The target was a MarR family transcriptional regulator from Actinomycetes.

Target sequence: MAGTEDTRTRRRVTGELKRRFRDVNNQIALLSHHVSARVELRDIDLDCLDFLAQHGPASPSALARRVGVHPATMTGVVDRLEKGGWIQRERDADDRRAVVLSVRREAIGEVFRHYDGMNSQLDAVCDAYSPAELALISGFLERTADAGRRAVAEFSEGD

Starting nanobody, numbered sequentially along its chain: QVQLQESGGGLVQAGGSLRLSCAASGRTDRIYIMGWFRQAPGKEREFVAAIMWNYDYSKYVDSVKGRFTISRDNSKNTVYLEMNSLKPEDTAVYYCGADTLYGGFSYRLRSYDYWGQGTQVTVSS

Here is the predicted structure of the unmutated complex.
């Protein structure tokens, strides 16, 4: 039974880690909800806007697949974001009938400003860790994000 | 592999103006944020201003708001710092920094992973 103590400890620490990760996700979602309210967007509208800001221009159908919403829902999202001055529609250079959505450079700063406080708090949290510890944590987060992308992709492949 | 080169420093009388430039080369497609920092003799390097590479979002330290303007020209891979109404306390070596890792907007030196060699700004009274 040489591994029984290790097995019990590993199970406990892994369980704690999963609970902490869920709590972080809940807090980030709450922050995003407050930002949505301040900029007068729905939560799904802000999610789509953030995706475009992070990953660059995308077609409405590509955005809908990546965010996980139906095409009918995406039509409303795009309409609200465009009317609010957050995005613009552009014709694809290679296919003039295709539409590409992009974030308006001058509009997004109000959203970024609302996240400045969280960035400062995260900097302060990271100050408590050595470079080696930060590298370990960063590696865990990277692998966890990869796992999430694979899990999301399985919904699409299941069709 | 980003290289940064500052220029435009010099000697100017109080109340005068200078424009600093920071030309970026190499993997400039990896740049998220460009920043200006300054270091006066005997002091630590401090944040002055920063701008997002792809968006119209910038921040300034309070002591330069209304006097300094950061801007960019992506076609030239260059960031500028327009400094007006200069004061003797603005005297420092000004450094350009690049953040290619994007941890969010930060005042902190360690958020910037590439640096230029600096350009001296001297404001006489």
């Amino acid at each position: 039974m040489a591994g029984t103590e290790d097995t019990r400890t590993r199970r406990r620490v892994t369980g704690e880690l999963k609970r902490r990760f869920r709590d972080v996700n809940n807090q980030i979602a709450l922050l995003s909800h407050h930002v949505s309210a301040r900029v007068e967007l729905r939560d799904i509208d802000l999610d789509c806007l953030d995706f475009l800001a992070q990953h660059g221009p995308a077609s409405p159908s590509a955005l809908a697949r990546r965010v996980g919403v139906h095409p009918a829902t995406m039509t409303g999202v795009v309409d609200r974001l465009e009317k609010g001055g957050w995005i613009q529609r552009e014709r694809d250079a290679d296919d003039r009938r295709a539409v590409v959505l992009s974030v308006r450079r001058e509009a997004i700063g109000e959203v970024f400003r609302h996240y400045d406080g969280m960035n400062s708090q995260l900097d302060a949290v990271c100050d408590a860790y050595s470079p080696a510890e930060l590298a370990l944590i960063s590696g865990f987060l990277e692998r966890t994000a990869d796992a999430g992308r694979r899990a999301v992709a399985e919904f699409s492949e299941g069709d | 592999q980003v290289q940064l080169q500052e220029s435009g420093g010099g000697l100017v009388q109080a109340g005068g103006s200078l424009r600093l430039s920071c030309a970026a080369s190499g993997r400039t497609d990896r740049i998220y944020i460009m920043g200006w920092f300054r270091q006066a003799p005997g002091k630590e390097r401090e944040f002055v201003a920063a701008i997002m590479w792809n968006y119209d979002y910038s921040k300034y330290v309070d002591s330069v708001k209304g006097r300094f303007t950061i801007s960019r020209d992506n076609s030239k891979n260059t960031v500028y710092l327009e400094m007006n109404s200069l004061k003797p306390e603005d005297t420092a070596v000004y450094y350009c920094g690049a953040d290619t890792l994007y941890g969010g907007f930060s005042y902190r030196l360690r958020s910037y992973d590439y640096w230029g060699q600096g350009t001296q700004v001297t404001v006489s009274s």

All structures and binding changes here were computational predictions, not measurements.

The first design combined Y55L in the binder's CDR2 loop with G103R in CDR3. Y55 had hydrogen-bonded to the backbone of target A53 and rested against V103, I108 and F112, while G103 had grazed target N119. The design ranked worse than the start, which remained the running best. No reliable binding pose emerged, so the loss could not be traced to either swap.

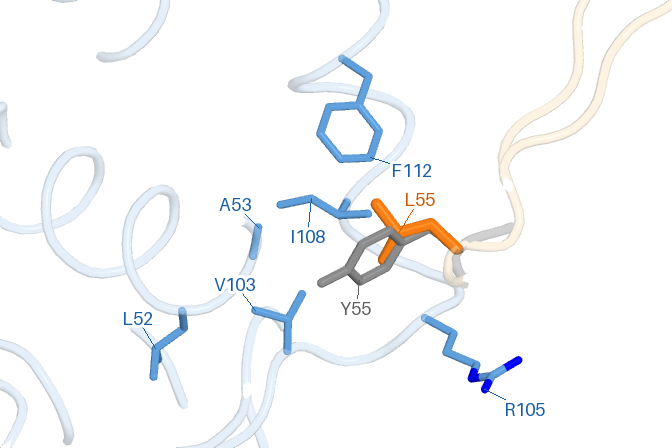
Y55L is overlaid on the earlier pose near target A53, V103, I108 and F112, with the old side chain gray, the new one orange and target residues blue. Throughout, dashed lines are the polar contacts of just the one model drawn; the discussion ignores those that don't recur across predictions.

Next came K59R/F105N. In CDR2, K59 had formed a salt bridge with target D116; in CDR3, F105 had brushed target D116 and N119. The pair was predicted to weaken binding and was dropped. The binder could not be placed with confidence. Arginine preserved the positive charge, so its different shape or the loss of the phenylalanine ring may have been responsible.

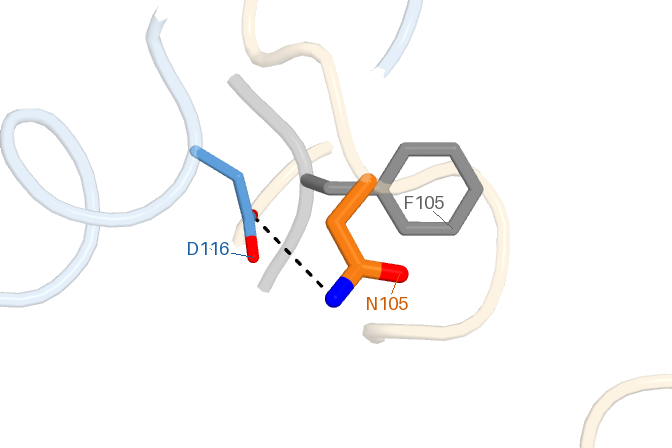
F105N is shown beside target D116.

D56G/F105Y changed that same lightly engaged F105 along with D56 in CDR2. D56 had shared a backbone hydrogen bond with target R105 and lain against R105 and E106, close to the latter's like charge. Predicted binding was about unchanged, and the start stayed the running best. The binder adopted a different pose, with G56 skimming target R105 and Y105 lying against target R113 and D116. The new packing and relief of repulsion may have offset the lost bond.

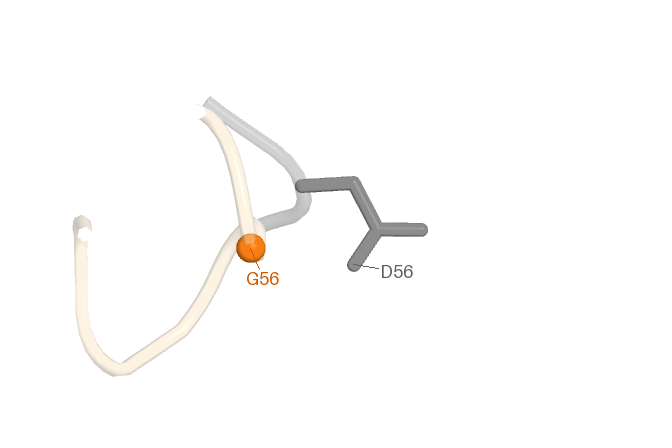
D56G is shown with the old binder overlaid on the new pose.

Y55R/R108K replaced the tyrosine lying on target V103, I108 and F112, and a CDR3 arginine that had touched target D123 and formed a salt bridge with D127. It ranked worse than the start and was set aside. There was no dependable pose to inspect. A charge beside a hydrophobic patch could have been costly, as could lysine's shorter reach.

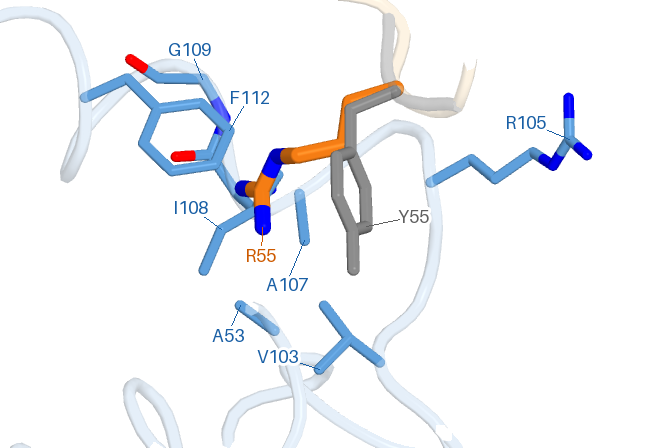
Y55R is overlaid on the earlier pose near target A53, V103, R105, I108 and F112.

L101Y/Y107T altered two CDR3 residues, neither of which had made lasting contact with the target. This design was predicted to strengthen binding and became the running best. Neither new residue touched the target consistently, so the contacts did not explain the gain. An effect on loop shape was one possibility.

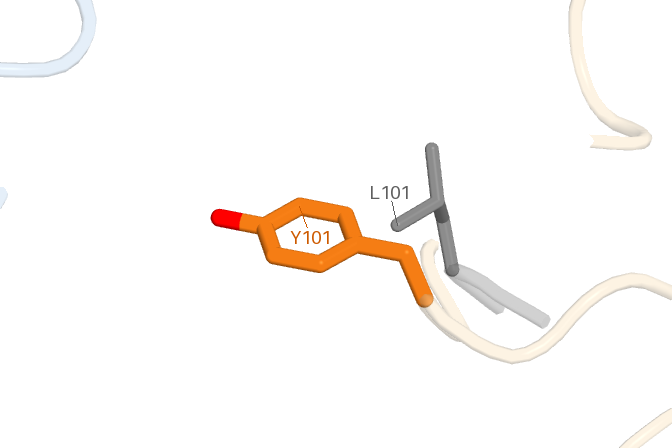
L101Y is shown with no target residue near enough to draw.

On that background came Y55W/S106H. Y55 had bonded to the backbone of target A53 and nestled among A53, V103, I108 and F112, while S106 in CDR3 had hydrogen-bonded to target D123. The design ranked far worse and was discarded. Its pose was too uncertain to read, but both swaps added bulk where a hydroxyl had been, and either might have crowded the interface.

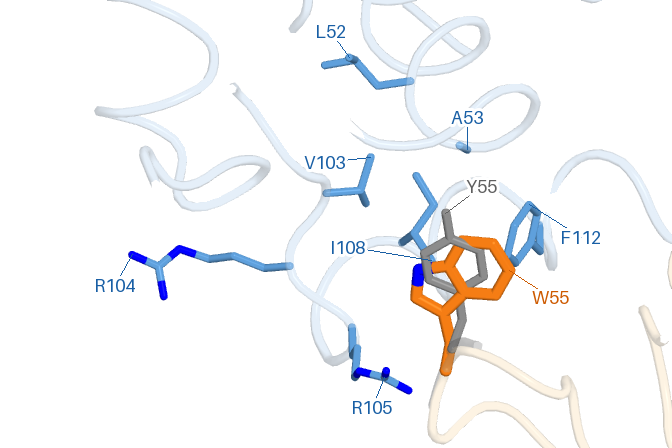
Y55W is overlaid on the earlier pose near target A53, V103, I108 and F112.

M34I/F105I paired a CDR1 position that lacked stable target contact with F105, whose backbone in the running best had hydrogen-bonded to target N119. It ranked better, and both swaps were carried forward. The backbone of I105 bonded to target D116 instead, and binder Y101 settled against target N119. Isoleucine branches close to the backbone and may have helped position CDR3, although the credit could not be divided between the swaps.

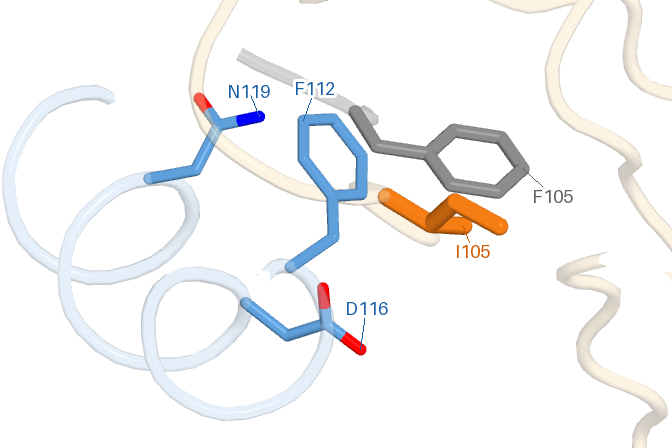
F105I is shown with target F112, D116 and N119.

Y55F/I105F removed the hydroxyl of Y55, which had bonded to target A53 while the residue lay against A53, V103, R105 and I108. It also reverted I105, whose backbone had bonded to target D116. Binding was predicted to weaken, so the running best stood. F55 still occupied the hydrophobic patch and F105 grazed target D116 and N119, but both hydrogen bonds were gone. Binder K59 gained packing on target D116, while binder Y32, I33 and M52 lost theirs on target Q54, F112 and I108, respectively. These losses together probably outweighed the gain.

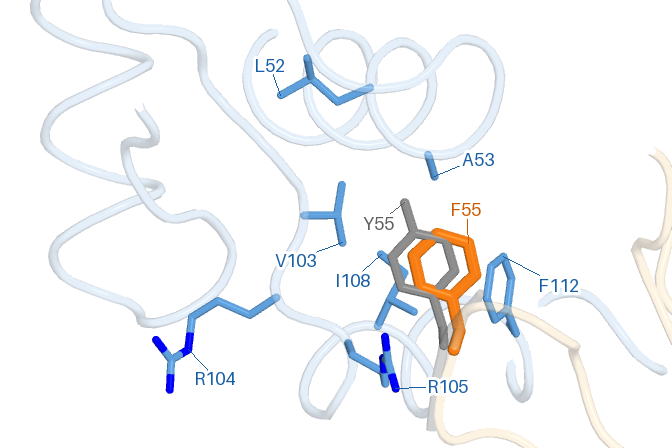
Y55F is shown among target A53, V103, R105, I108 and F112.

In Y102F/I105Y, both swaps fell in CDR3. Y102 had hydrogen-bonded to target D50 and pressed against D50, A53, Q54 and F112; I105 had supplied its backbone bond to target D116. The design ranked worse and was not kept. The pose shifted: F102 retained much of its packing but lost target D50, Y105 met target I108, and the hydrogen bond from binder Y55 moved from target A53 to L52. The lost polar links may have been holding the loops in register.

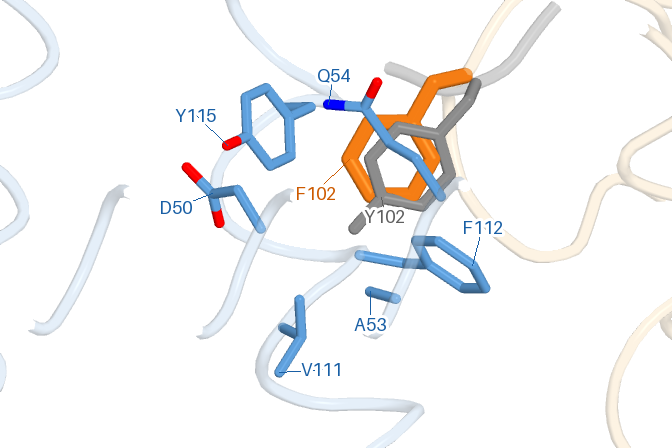
Y102F is shown with target D50, A53, Q54, F112 and Y115.

G103F/S106N enlarged two small CDR3 residues. G103 had lightly touched target F112, Y115, D116 and N119, and S106 had bonded to target D123. The swaps were predicted to weaken binding greatly and were dropped. Locally, F103 lay against target Y115 and N119, both new residues hydrogen-bonded to N119, and N106 kept the D123 bond. Yet binder Y32, I33 and M52 again lost packing. The added bulk may have propped the binder away from the target elsewhere.

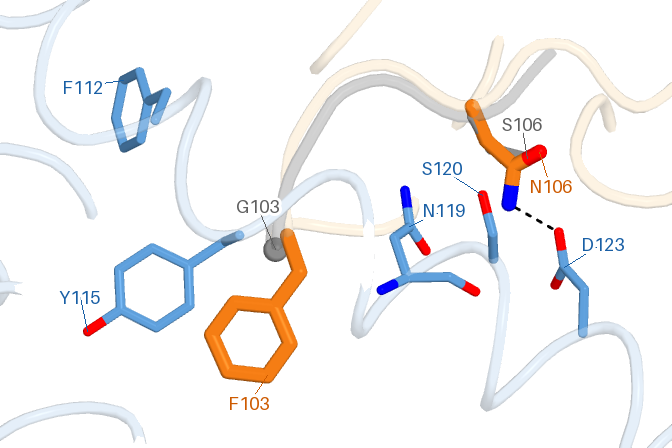
G103F/S106N is shown with target F112, Y115, N119 and D123.

M52I/Y57Q changed two CDR2 residues. M52 had rested on target I108 and F112, while Y57 had stretched across target G109, F112, R113 and D116 and hydrogen-bonded to D116. This design ranked far worse, leaving the running best in place. No trustworthy pose was found. Glutamine probably could not cover the helix as a flat ring did, and isoleucine lacked methionine's flexible reach, but neither effect was isolated.

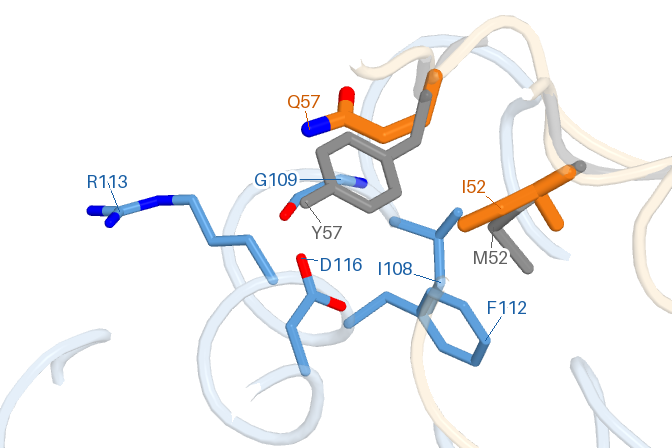
M52I/Y57Q is overlaid on the earlier pose beside target I108, G109, F112, R113 and D116.

N54I/I105F followed. N54 in CDR2 had made only glancing contact with target R105, and the I105 backbone had bonded to target D116. Weaker binding was predicted, and neither swap was retained. I54 leaned on target H55 and G56, and F105 met target F112 without making the D116 bond. Binder Y55 switched its hydrogen bond from target A53 to L52, and binder I33 left target F112. The new packing may have drawn the loops into a less favorable arrangement.

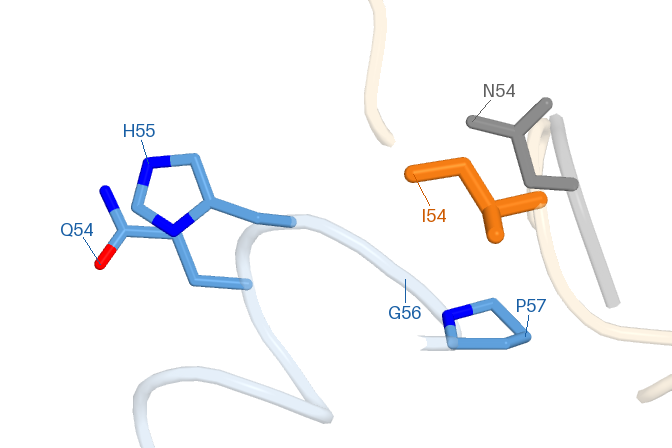
N54I is shown near target Q54, H55, G56 and P57, with the old binder overlaid on the new pose.

Y57V/D99F replaced the tyrosine spanning target G109, F112, R113 and D116, plus a CDR3 aspartate that had just reached target N119. It ranked far worse and was set aside. In a shifted pose, V57 touched target I108 and F99 still only brushed N119, while binder Y55 again moved to target L52. Valine offered neither a ring nor a hydroxyl. Both designs lacking Y57 had fallen steeply, which suggested that this tyrosine was an anchor, though each carried a second swap.

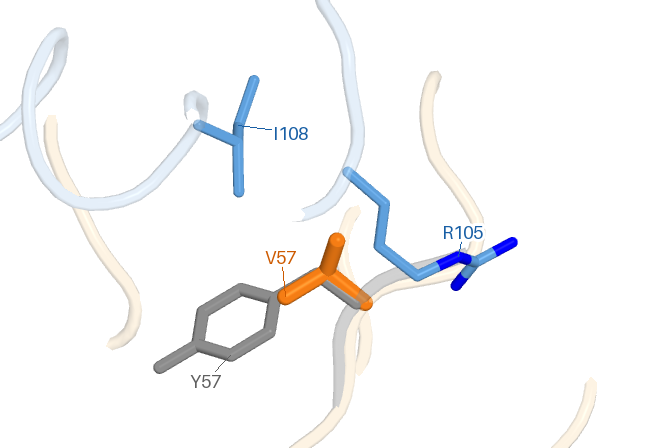
Y57V is shown near target R105 and I108, with the old binder overlaid on the new pose.

D56N/G104A neutralized D56, which had bonded to the backbone of target R105 beside the acidic E106. It also added a methyl group to G104 in CDR3, whose backbone had bonded to target N119. Binding was predicted to weaken sharply, and the running best held. N56 kept the aspartate's bond and packing without the repulsion. A104 touched target N119 but lost its hydrogen bond, binder I105 gained one there, and binder Y32, I33 and M52 lost packing. This pointed tentatively to G104A, since glycine permits backbone shapes that alanine resists.

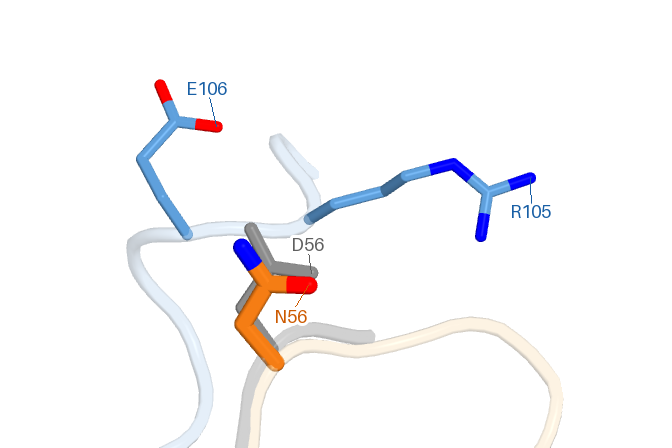
D56N is shown beside target R105 and E106.

Y55G/L109A trimmed two side chains. Y55 had bonded to the backbone of target A53 and lain against A53, V103, R105 and I108, whereas L109 in CDR3 had made no persistent target contact. The design ranked better and became the running best. G55 only skimmed target R105 and I108, but binder G103 gained a backbone bond to target N119. Binder D56 lost its packing on target R105 and no longer held its charge close to target E106. Glycine may have let CDR2 relax in a way that leucine, arginine, tryptophan and phenylalanine could not, although L109A could also have supplied the gain.

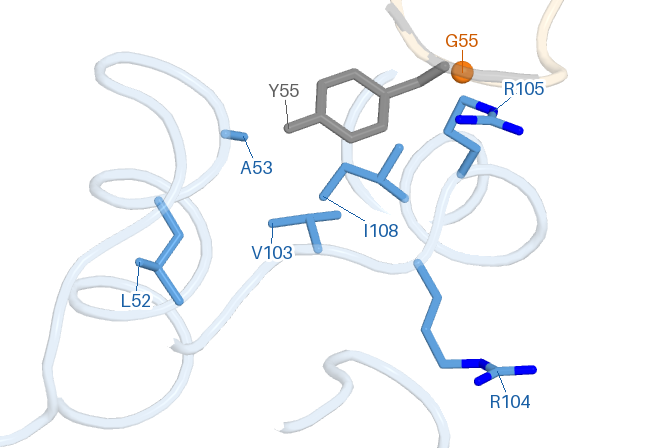
Y55G is shown with target A53, V103, R105 and I108.

That design, carrying M34I/Y55G/L101Y/F105I/Y107T/L109A, was the best overall. It ranked far better than the start, and its interface was predicted with confidence.

Final sequence: QVQLQESGGGLVQAGGSLRLSCAASGRTDRIYIIGWFRQAPGKEREFVAAIMWNGDYSKYVDSVKGRFTISRDNSKNTVYLEMNSLKPEDTAVYYCGADTYYGGISTRARSYDYWGQGTQVTVSS

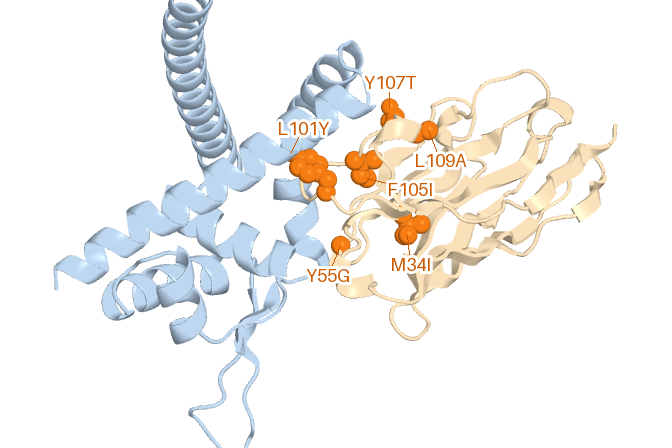
The final complex is shown with the target pale blue, the binder pale orange and the side chains that differ from the start as orange spheres.

Against this target, the predictions favored hydrophobic and aromatic cover around target F112, supplied by binder I33, M52, Y57 and Y102. Tyrosine suited binder positions 57 and 102, apparently because each ring packed while its hydroxyl reached an aspartate, target D116 and D50 respectively. Binder Y32 and Y101 added rings against target Q54 and N119, and the D56 backbone paired with that of target R105.

The target's acidic helix face was matched by positive or small polar side chains: binder K59 at target D116, R108 and R110 at target D127, and S106 and S111 at target D123. The preferred CDR3 kept glycines at 103 and 104 and isoleucine at 105, with its backbone bonding to target N119 and D116. Binder position 55 did not need a side chain, at least alongside L109A.

Because the swaps came in pairs, lessons about single positions remained inferences. Within that limit, the predictions argued against replacing binder Y57, removing the Y102 hydroxyl, enlarging G103, G104 or S106, or returning a ring to position 105. New local contacts were generally a poor trade when they cost the binder its established packing elsewhere.